The target is restriction endonuclease subunit R from a Chitinophagaceae bacterium.

Target sequence: MSLVLLNQYLRGMIALQFPESKPSIRRQAGKEQVFCVARNRWVALTPEEWVRQNLLLMMHENFGYPLSLASVEKQVRVGELTRRFDILWYDRQGRPFLVMECKEPDVALTEDVLQQVLRYNIPLRAPFVFISNGKACMGFELIQDQFREIGEFPPMPLH

Starting binder sequence: METPRERAEQRVNYFVNFVAHKLDDPGGITEEELLEAYRGARAASASSDDEEAIVAAVFRRALRELEEMIEEVPDEGKRRRLLSLLRELRR

In silico complex, binder last:
Amino acid sequence: MSLVLLNQYLRGMIALQFPESKPSIRRQAGKEQVFCVARNRWVALTPEEWVRQNLLLMMHENFGYPLSLASVEKQVRVGELTRRFDILWYDRQGRPFLVMECKEPDVALTEDVLQQVLRYNIPLRAPFVFISNGKACMGFELIQDQFREIGEFPPMPLH
Amino acid sequence: METPRERAEQRVNYFVNFVAHKLDDPGGITEEELLEAYRGARAASASSDDEEAIVAAVFRRALRELEEMIEEVPDEGKRRRLLSLLRELRR
């Protein structure tokens, strides 16, 4: 493996800085649930859902992303089809701004996984796509129909 | 390279997706949010005089679709204000 290839891999990681706040958990009828702050309801607690809820809190508390603009696991229109995205943040004009694809911690972010996620997201034309399993995070910006890797979360436009 | 119709339809999809999302949100959608999203989608679809009829038809269809969604809003006062806004935008 060349030094150039290794450096590209190492520079692809974004440091996850989760806030001290944690998602709310409850047990009801013998089942563990976690509160989704974007959907405003209790859902089944799974490893992937835990990752999703921690990412929602991080983006909101540390990067100022409004929860009312976060669409979680909803089908939306993309061209003549409908597609479902894990987390889709709209900007304040209602345009797709950032998609966060969530994986459970045991799923490695391999090249095949990244390419599949990026290809799935091209038709929506959100300018940003991030992929995370709660341990690693990679981010991409869409420029002229191609995703380019970026090293930080973008600021949410205020106006 | 997209046509005027394709551009308008994409912007309408974004607009309709956003309104549907906000209607599911516990806070709902305000008249200001609906208007701002509409104006943004319209501006992004701006076209020459020859293309305006195509763009206007695409948006009128979207507004009729949104009326159907908004008929399901339980608060009568909010429902009336949103529908009144949609009728104004269709003119």

All structures and binding changes here come from a model's prediction of each variant's interface, and none is measured.

## Candidate 1: position 18

We change phenylalanine 18 to glutamine in the binder's first helix, where the ring rests against the target's Leu69, Tyr90 and Gly94. The candidate scores far below its parent, the starting design, and the model cannot place it reliably. A polar amide is probably a poor substitute for a ring on this largely nonpolar patch.

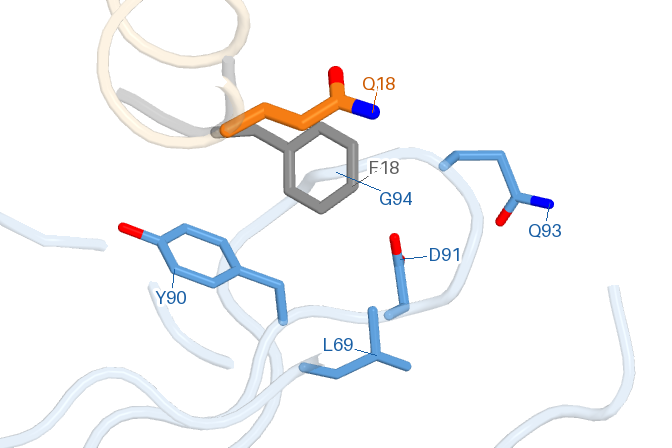
Phenylalanine 18 (gray) to glutamine (orange), with target residues including Leu69, Tyr90 and Gly94 in blue. These views use one predicted model apiece and draw its polar contacts as dashes; a bond that most other predictions lack is treated as absent in the text.

## Candidate 2: positions 10, 46 and 61

The mutations are glutamine 10 to leucine in helix 1, alanine 46 to aspartate in a loop, and arginine 61 to tyrosine in helix 3. Gln10 grazes target Arg125, while the others make no lasting contact. Together they are predicted to be very harmful. No dependable binding mode emerges, which such sparse contacts do not explain.

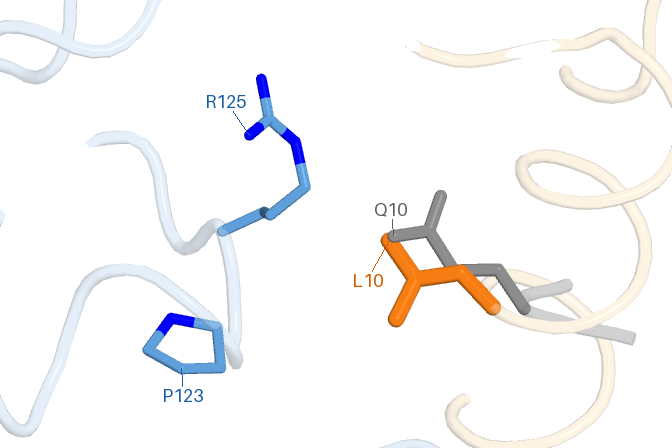
Glutamine 10 to leucine, beside target Pro123 and Arg125.

## Candidate 3: positions 13 and 22

Helix 1 takes asparagine 13 to arginine and lysine 22 to arginine. Asn13 lies against target Arg77 and hydrogen-bonds to the Gly79 backbone, and Lys22 brushes target Ser68. This is expected to be a much weaker binder, and its placement is uncertain. Position 13 may need a compact hydrogen-bonding group, though neither mutation is tested alone.

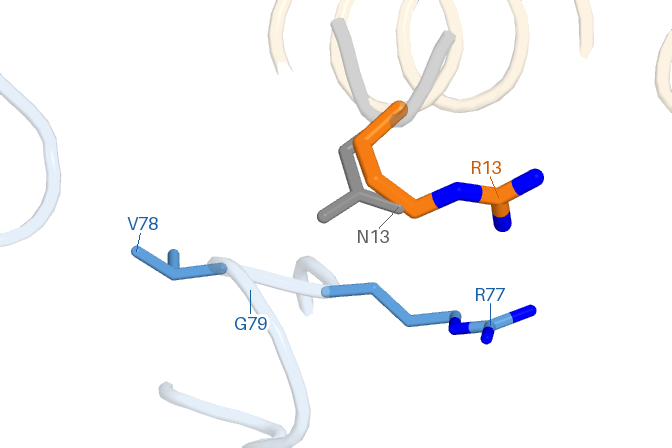
Asparagine 13 to arginine, near target Arg77, Val78 and Gly79.

## Candidate 4: positions 10, 18 and 41

Here we combine glutamine 10 to aspartate, phenylalanine 18 to asparagine and, in helix 2, alanine 41 to leucine. Of the three, only Phe18 is well engaged, on the target's Leu69 patch. The candidate badly underperforms in silico, with no trustworthy pose. Losing the ring could be enough to account for that.

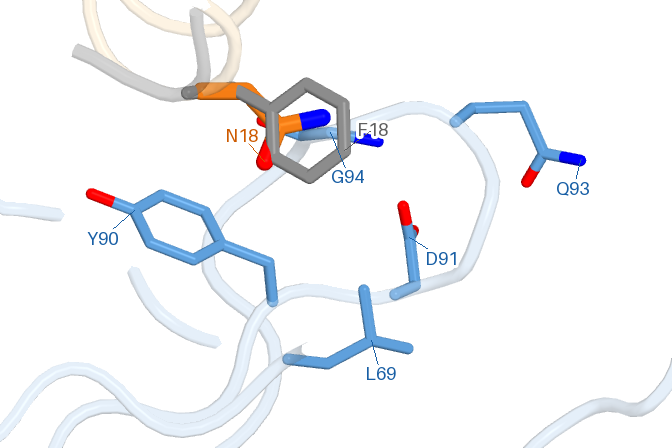
Phenylalanine 18 to asparagine, laid onto the parent's pose near target Leu69, Tyr90 and Gly94.

## Candidate 5: position 18

Phenylalanine 18 to threonine puts a small, branched residue where the ring meets target Leu69, Tyr90 and Gly94. It is predicted to be strongly deleterious. The model settles on no clear complex, and threonine is plausibly too short and polar to cover the patch.

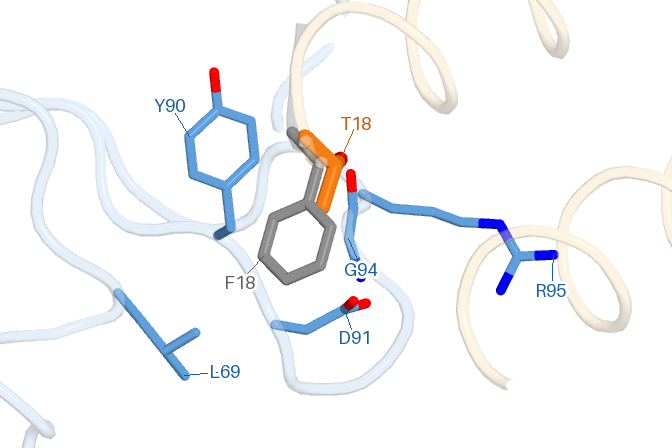
Phenylalanine 18 to threonine, laid onto the parent's pose beside target Leu69, Tyr90 and Gly94.

## Candidate 6: positions 14, 21 and 22

Helix 1 receives tyrosine 14 to histidine, histidine 21 to isoleucine and lysine 22 to arginine. Tyr14 touches target Pro96 and hydrogen-bonds to the Leu124 backbone. His21 nestles against target Ala70, Ser71 and Tyr90 and bonds to the backbone of Ser68, a residue Lys22 just reaches. The result scores far below the parent and has no convincing pose. Isoleucine cannot make the histidine's hydrogen bond, which is one possible cause among several.

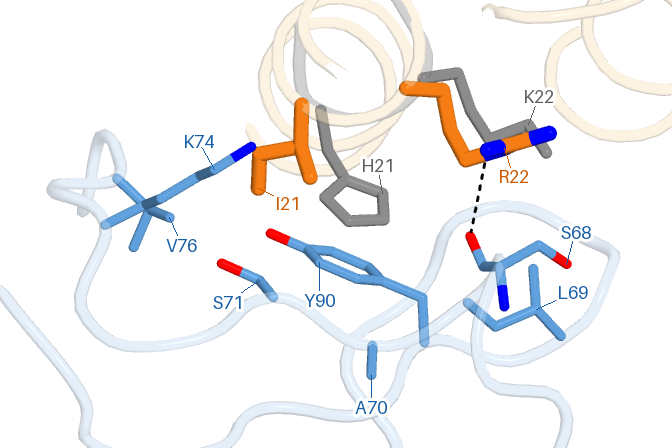
Histidine 21 to isoleucine and lysine 22 to arginine, with target Ser68, Ala70, Ser71 and Tyr90.

## Candidate 7: positions 18, 44 and 65

Phenylalanine 18 to methionine comes with alanine 44 to proline in helix 2 and glutamate 65 to serine in helix 3. Phe18 covers the target's Leu69 patch, Ala44 skims target Arg95, and Glu65 forms a salt bridge with target Arg77. Much weaker binding is predicted, without a reliable arrangement. The missing ring, the missing charge and a proline within a helix could each contribute.

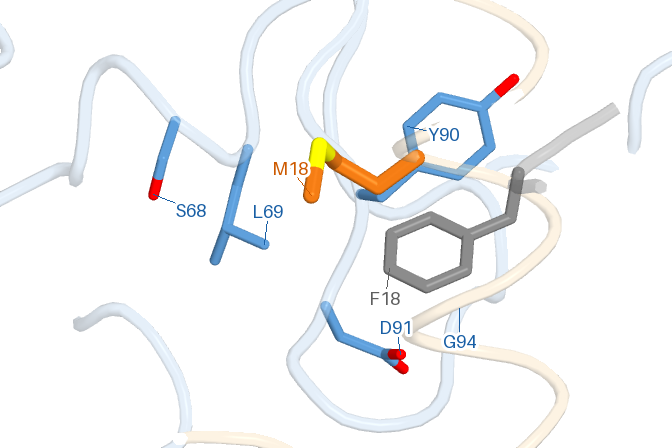
Phenylalanine 18 to methionine, by target Leu69, Tyr90 and Gly94.

## Candidate 8: positions 13, 36 and 44

We try asparagine 13 to histidine, plus glutamate 36 to leucine and alanine 44 to glutamate in helix 2. Asn13 engages target Arg77 and Gly79, whereas Glu36 only brushes target Arg92 and Gln93, and Ala44 target Arg95. The set is predicted to be very harmful, leaving the docking unresolved. Suspicion falls on Asn13 as the best connected of the three.

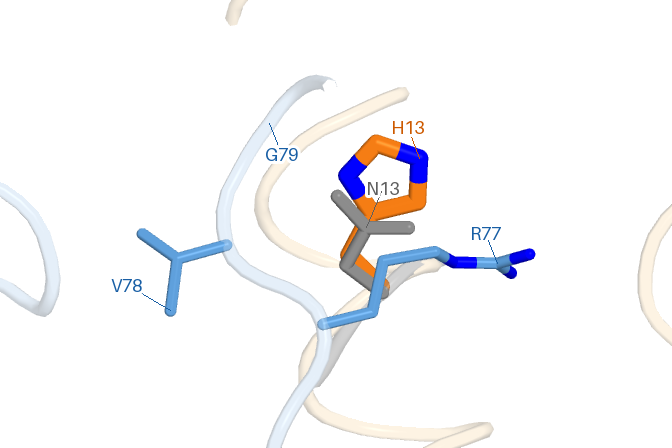
Asparagine 13 to histidine, alongside target Arg77, Val78 and Gly79.

## Candidate 9: positions 16 and 36

Valine 16 to tyrosine in helix 1 is paired with glutamate 36 to glycine. Val16 has a glancing contact with target Arg77, as Glu36 does with target Arg92 and Gln93. The pair outperforms the starting design in silico and becomes the parent. Tyr16 now lies against Arg77, and Gly36 has no stable contact. An aromatic ring suits arginine's flat, charged end, but removing the glutamate may also matter.

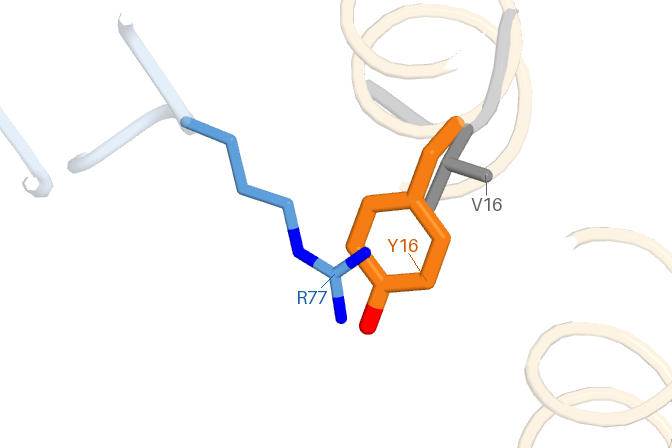
Valine 16 to tyrosine, with target Arg77.

## Candidate 10: positions 21, 24 and 25

Around the end of helix 1, we make histidine 21 to valine, aspartate 24 to tryptophan and aspartate 25 to serine. His21 bonds to the target's Ser68 backbone, Asp24 pairs with target Lys74, and Asp25 leans on Ser68. This candidate scores far below the parent and cannot be placed with confidence. Giving up both a hydrogen bond and a salt bridge is a likely reason.

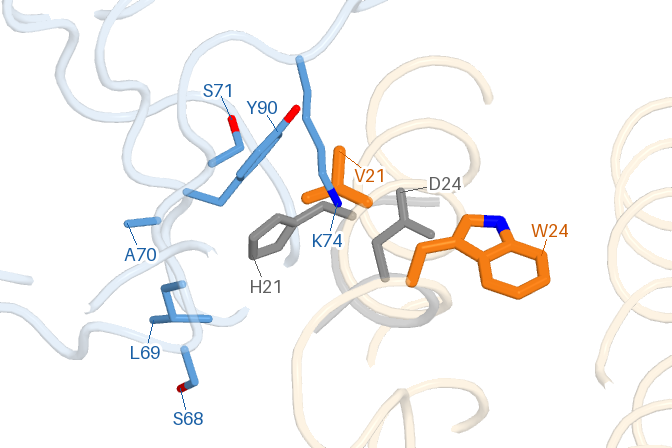
Histidine 21 to valine and aspartate 24 to tryptophan, near target Ser68, Lys74 and Tyr90.

## Candidate 11: positions 26 and 37

Proline 26 to leucine alters a loop residue resting on target Asn40, and alanine 37 to threonine alters a helix 2 residue grazing target Gln93. The combination is predicted to be highly deleterious. The binder adopts a different pose, with Leu26 scarcely reaching Asn40 and Thr37 disengaged. Proline's rigidity may help hold the loop in shape.

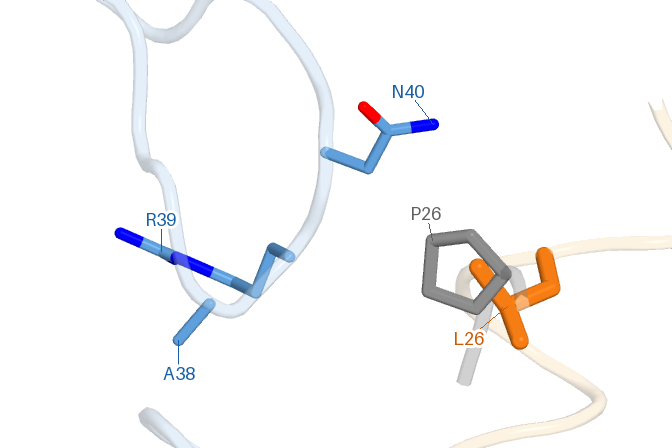
Proline 26 to leucine, beside target Ala38, Arg39 and Asn40.

## Candidate 12: positions 13, 26 and 65

This candidate carries asparagine 13 to tyrosine, proline 26 to glutamate and glutamate 65 to asparagine. Asn13 and Glu65 both engage target Arg77, Asn13 also bonds to target Gly79, and Pro26 meets target Asn40. It is expected to bind far more weakly. No firm pose appears, perhaps because three contacting residues go at once.

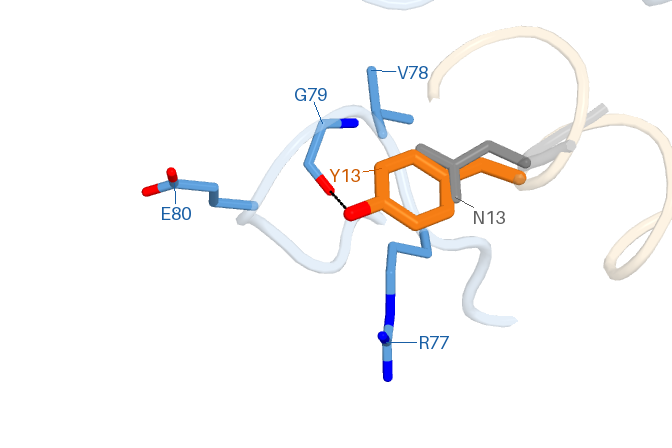
Asparagine 13 to tyrosine, with target Arg77 through Glu80.

## Candidate 13: position 14

Tyrosine 14 to aspartate replaces the residue that touches target Pro96 and bonds to the Leu124 backbone. The mutation is predicted to be beneficial and is carried forward. Asp14 keeps the Pro96 contact without the hydrogen bond, so that bond seems dispensable. A negative charge probably suits a neighborhood containing target Arg95 and Arg125, although no salt bridge appears in this model.

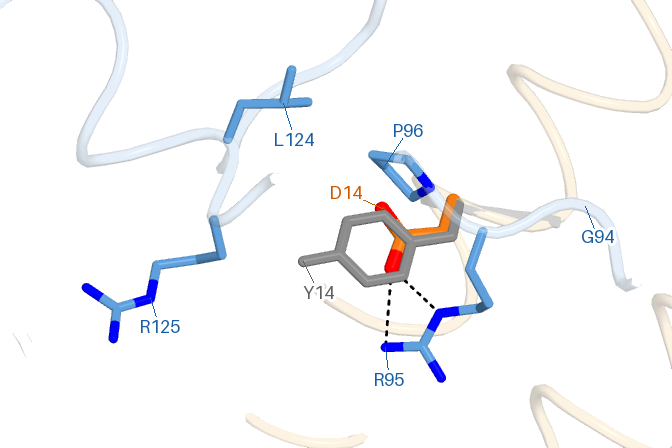
Tyrosine 14 to aspartate, among target Arg95, Pro96, Leu124 and Arg125.

## Candidate 14: positions 16 and 65

Tyrosine 16 to valine and glutamate 65 to alanine change two partners of target Arg77, one lying against it and one salt-bridged to it. The candidate underperforms the parent in silico. Neither new residue holds a contact, and binder Asn17 also stops packing against Arg77. The arginine seems to be left with too little support.

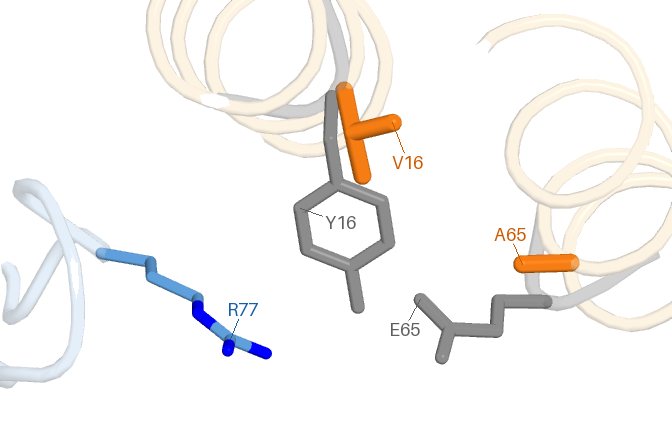
Tyrosine 16 to valine and glutamate 65 to alanine, around target Arg77.

## Candidate 15: position 65

Glutamate 65 to lysine reverses the charge that pairs with target Arg77. It is predicted to be harmful. Lys65 sits close to the arginine, binder Tyr16 loses its contact there, and binder Asn13 shifts its hydrogen bond from the backbone of target Gly79 to that of Arg77. Trading attraction for repulsion is the likely cause, and this single mutation argues for keeping the acid.

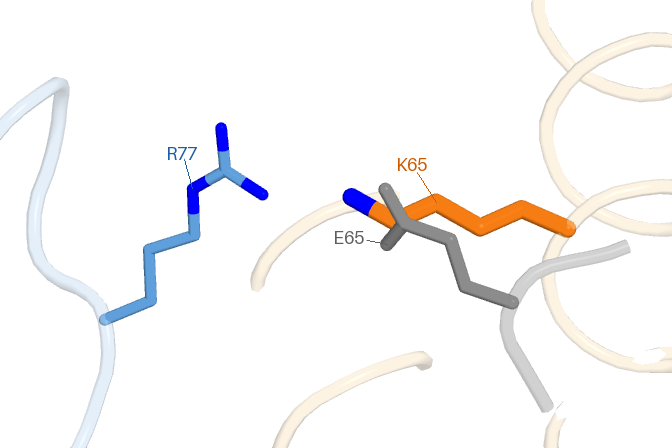
Glutamate 65 to lysine, next to target Arg77.

## Candidate 16: positions 11, 16 and 25

We combine arginine 11 to aspartate and tyrosine 16 to valine in helix 1 with aspartate 25 to tyrosine in the following loop. Arg11, close to target Arg95 in the starting design, has no consistent contact in the parent. Tyr16 rests on target Arg77 and Asp25 on target Ser68. The candidate scores above the parent and replaces it.

Asp11 forms a salt bridge with Arg95, Tyr25 spreads over target Leu67 and Ser68, and binder Lys22 gains a hydrogen bond to Ser68. Val16 only grazes Arg77. Complementary charge and broader loop packing plausibly outweigh any cost at position 16, though their shares cannot be separated.

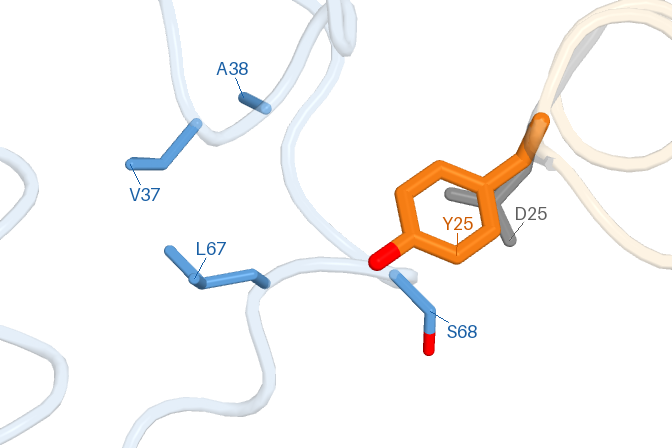
Aspartate 25 to tyrosine, with target Val37, Ala38, Leu67 and Ser68.

## Candidate 17: positions 10 and 11

The mutations are glutamine 10 to serine and aspartate 11 to tyrosine. In this parent, Gln10 bonds to the target's Gly79 backbone and Asp11 pairs with target Arg95. The change is predicted to be roughly neutral, and the parent stays. Both contacts vanish, suggesting that neither is essential and cautioning against crediting the previous gain to Asp11 alone.

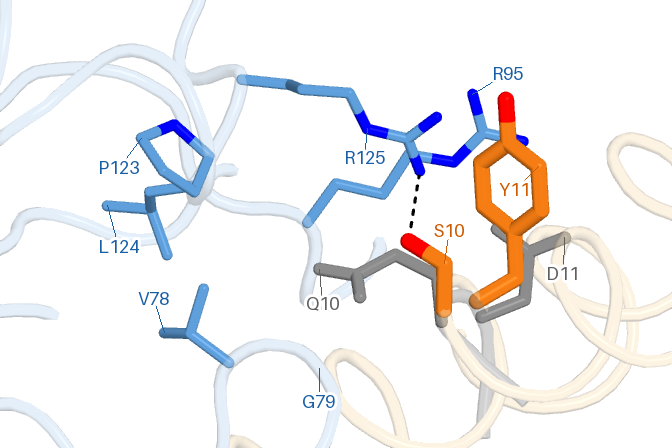
Glutamine 10 to serine and aspartate 11 to tyrosine, near target Gly79, Arg95 and Arg125.

## Candidate 18: position 21

Histidine 21 to tryptophan enlarges the residue that bonds to the target's Ser68 backbone and sits against Ala70, Ser71 and Tyr90. This is expected to be a weaker binder. Trp21 additionally reaches target Leu69 and Lys74 but lacks the hydrogen bond. Binder Tyr25 loses target Leu67, Lys22 switches its bond to the Ser68 backbone, and Gln10 trades target Gly79 for Arg125. The extra bulk probably disturbs the surrounding fit.

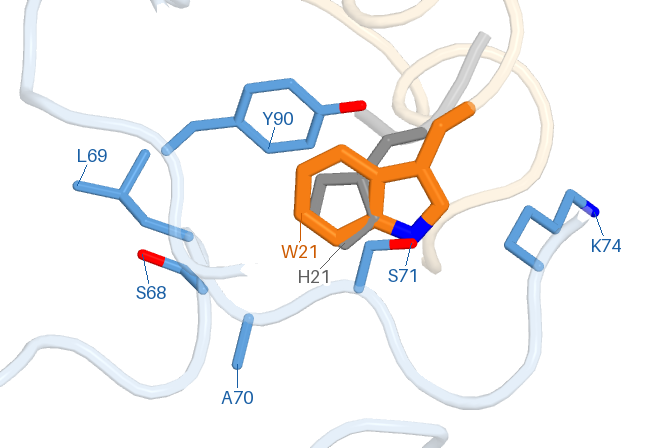
Histidine 21 to tryptophan, with target Ser68 through Ser71, Lys74 and Tyr90.

## What the predictions favor

The best design is candidate 16, which is predicted to bind far better than the start. It carries arginine 11 to aspartate, tyrosine 14 to aspartate, aspartate 25 to tyrosine and glutamate 36 to glycine, with position 16 back at valine.

Final sequence: METPRERAEQDVNDFVNFVAHKLDYPGGITEEELLGAYRGARAASASSDDEEAIVAAVFRRALRELEEMIEEVPDEGKRRRLLSLLRELRR

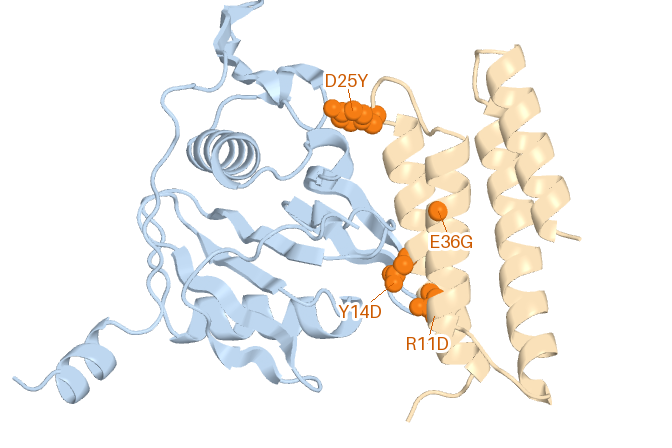
The whole final complex, with the target pale blue, the binder pale orange and side chains that differ from the start as orange spheres.

The binder's first helix and the loop after it carry most of the modelled interface. The predictions favor phenylalanine at 18 against target Leu69, Tyr90 and Gly94, and histidine at 21, which both packs and bonds to the target's Ser68 backbone. Along the target's Arg77 and Gly79, the compact amides of Asn13 and Asn17 bond to backbone, although Asn13 is only mutated in combination and Asn17 never is. Tyr25 and Pro26 appear to suit the loop, again on evidence from combined mutations.

Acidic residues suit the target's basic side chains. Glu65 opposite target Arg77 is well supported, as is Asp14, which joins Asp11 in salt-bridging target Arg95 in the final model. Asp11 looks replaceable, and Asp24 opposite target Lys74 is not tested alone. The predictions argue against small or polar residues at 18, tryptophan at 21 and positive charge at 65, and more tentatively against aliphatic residues at 21, bulky ones at 13 and the loss of Pro26.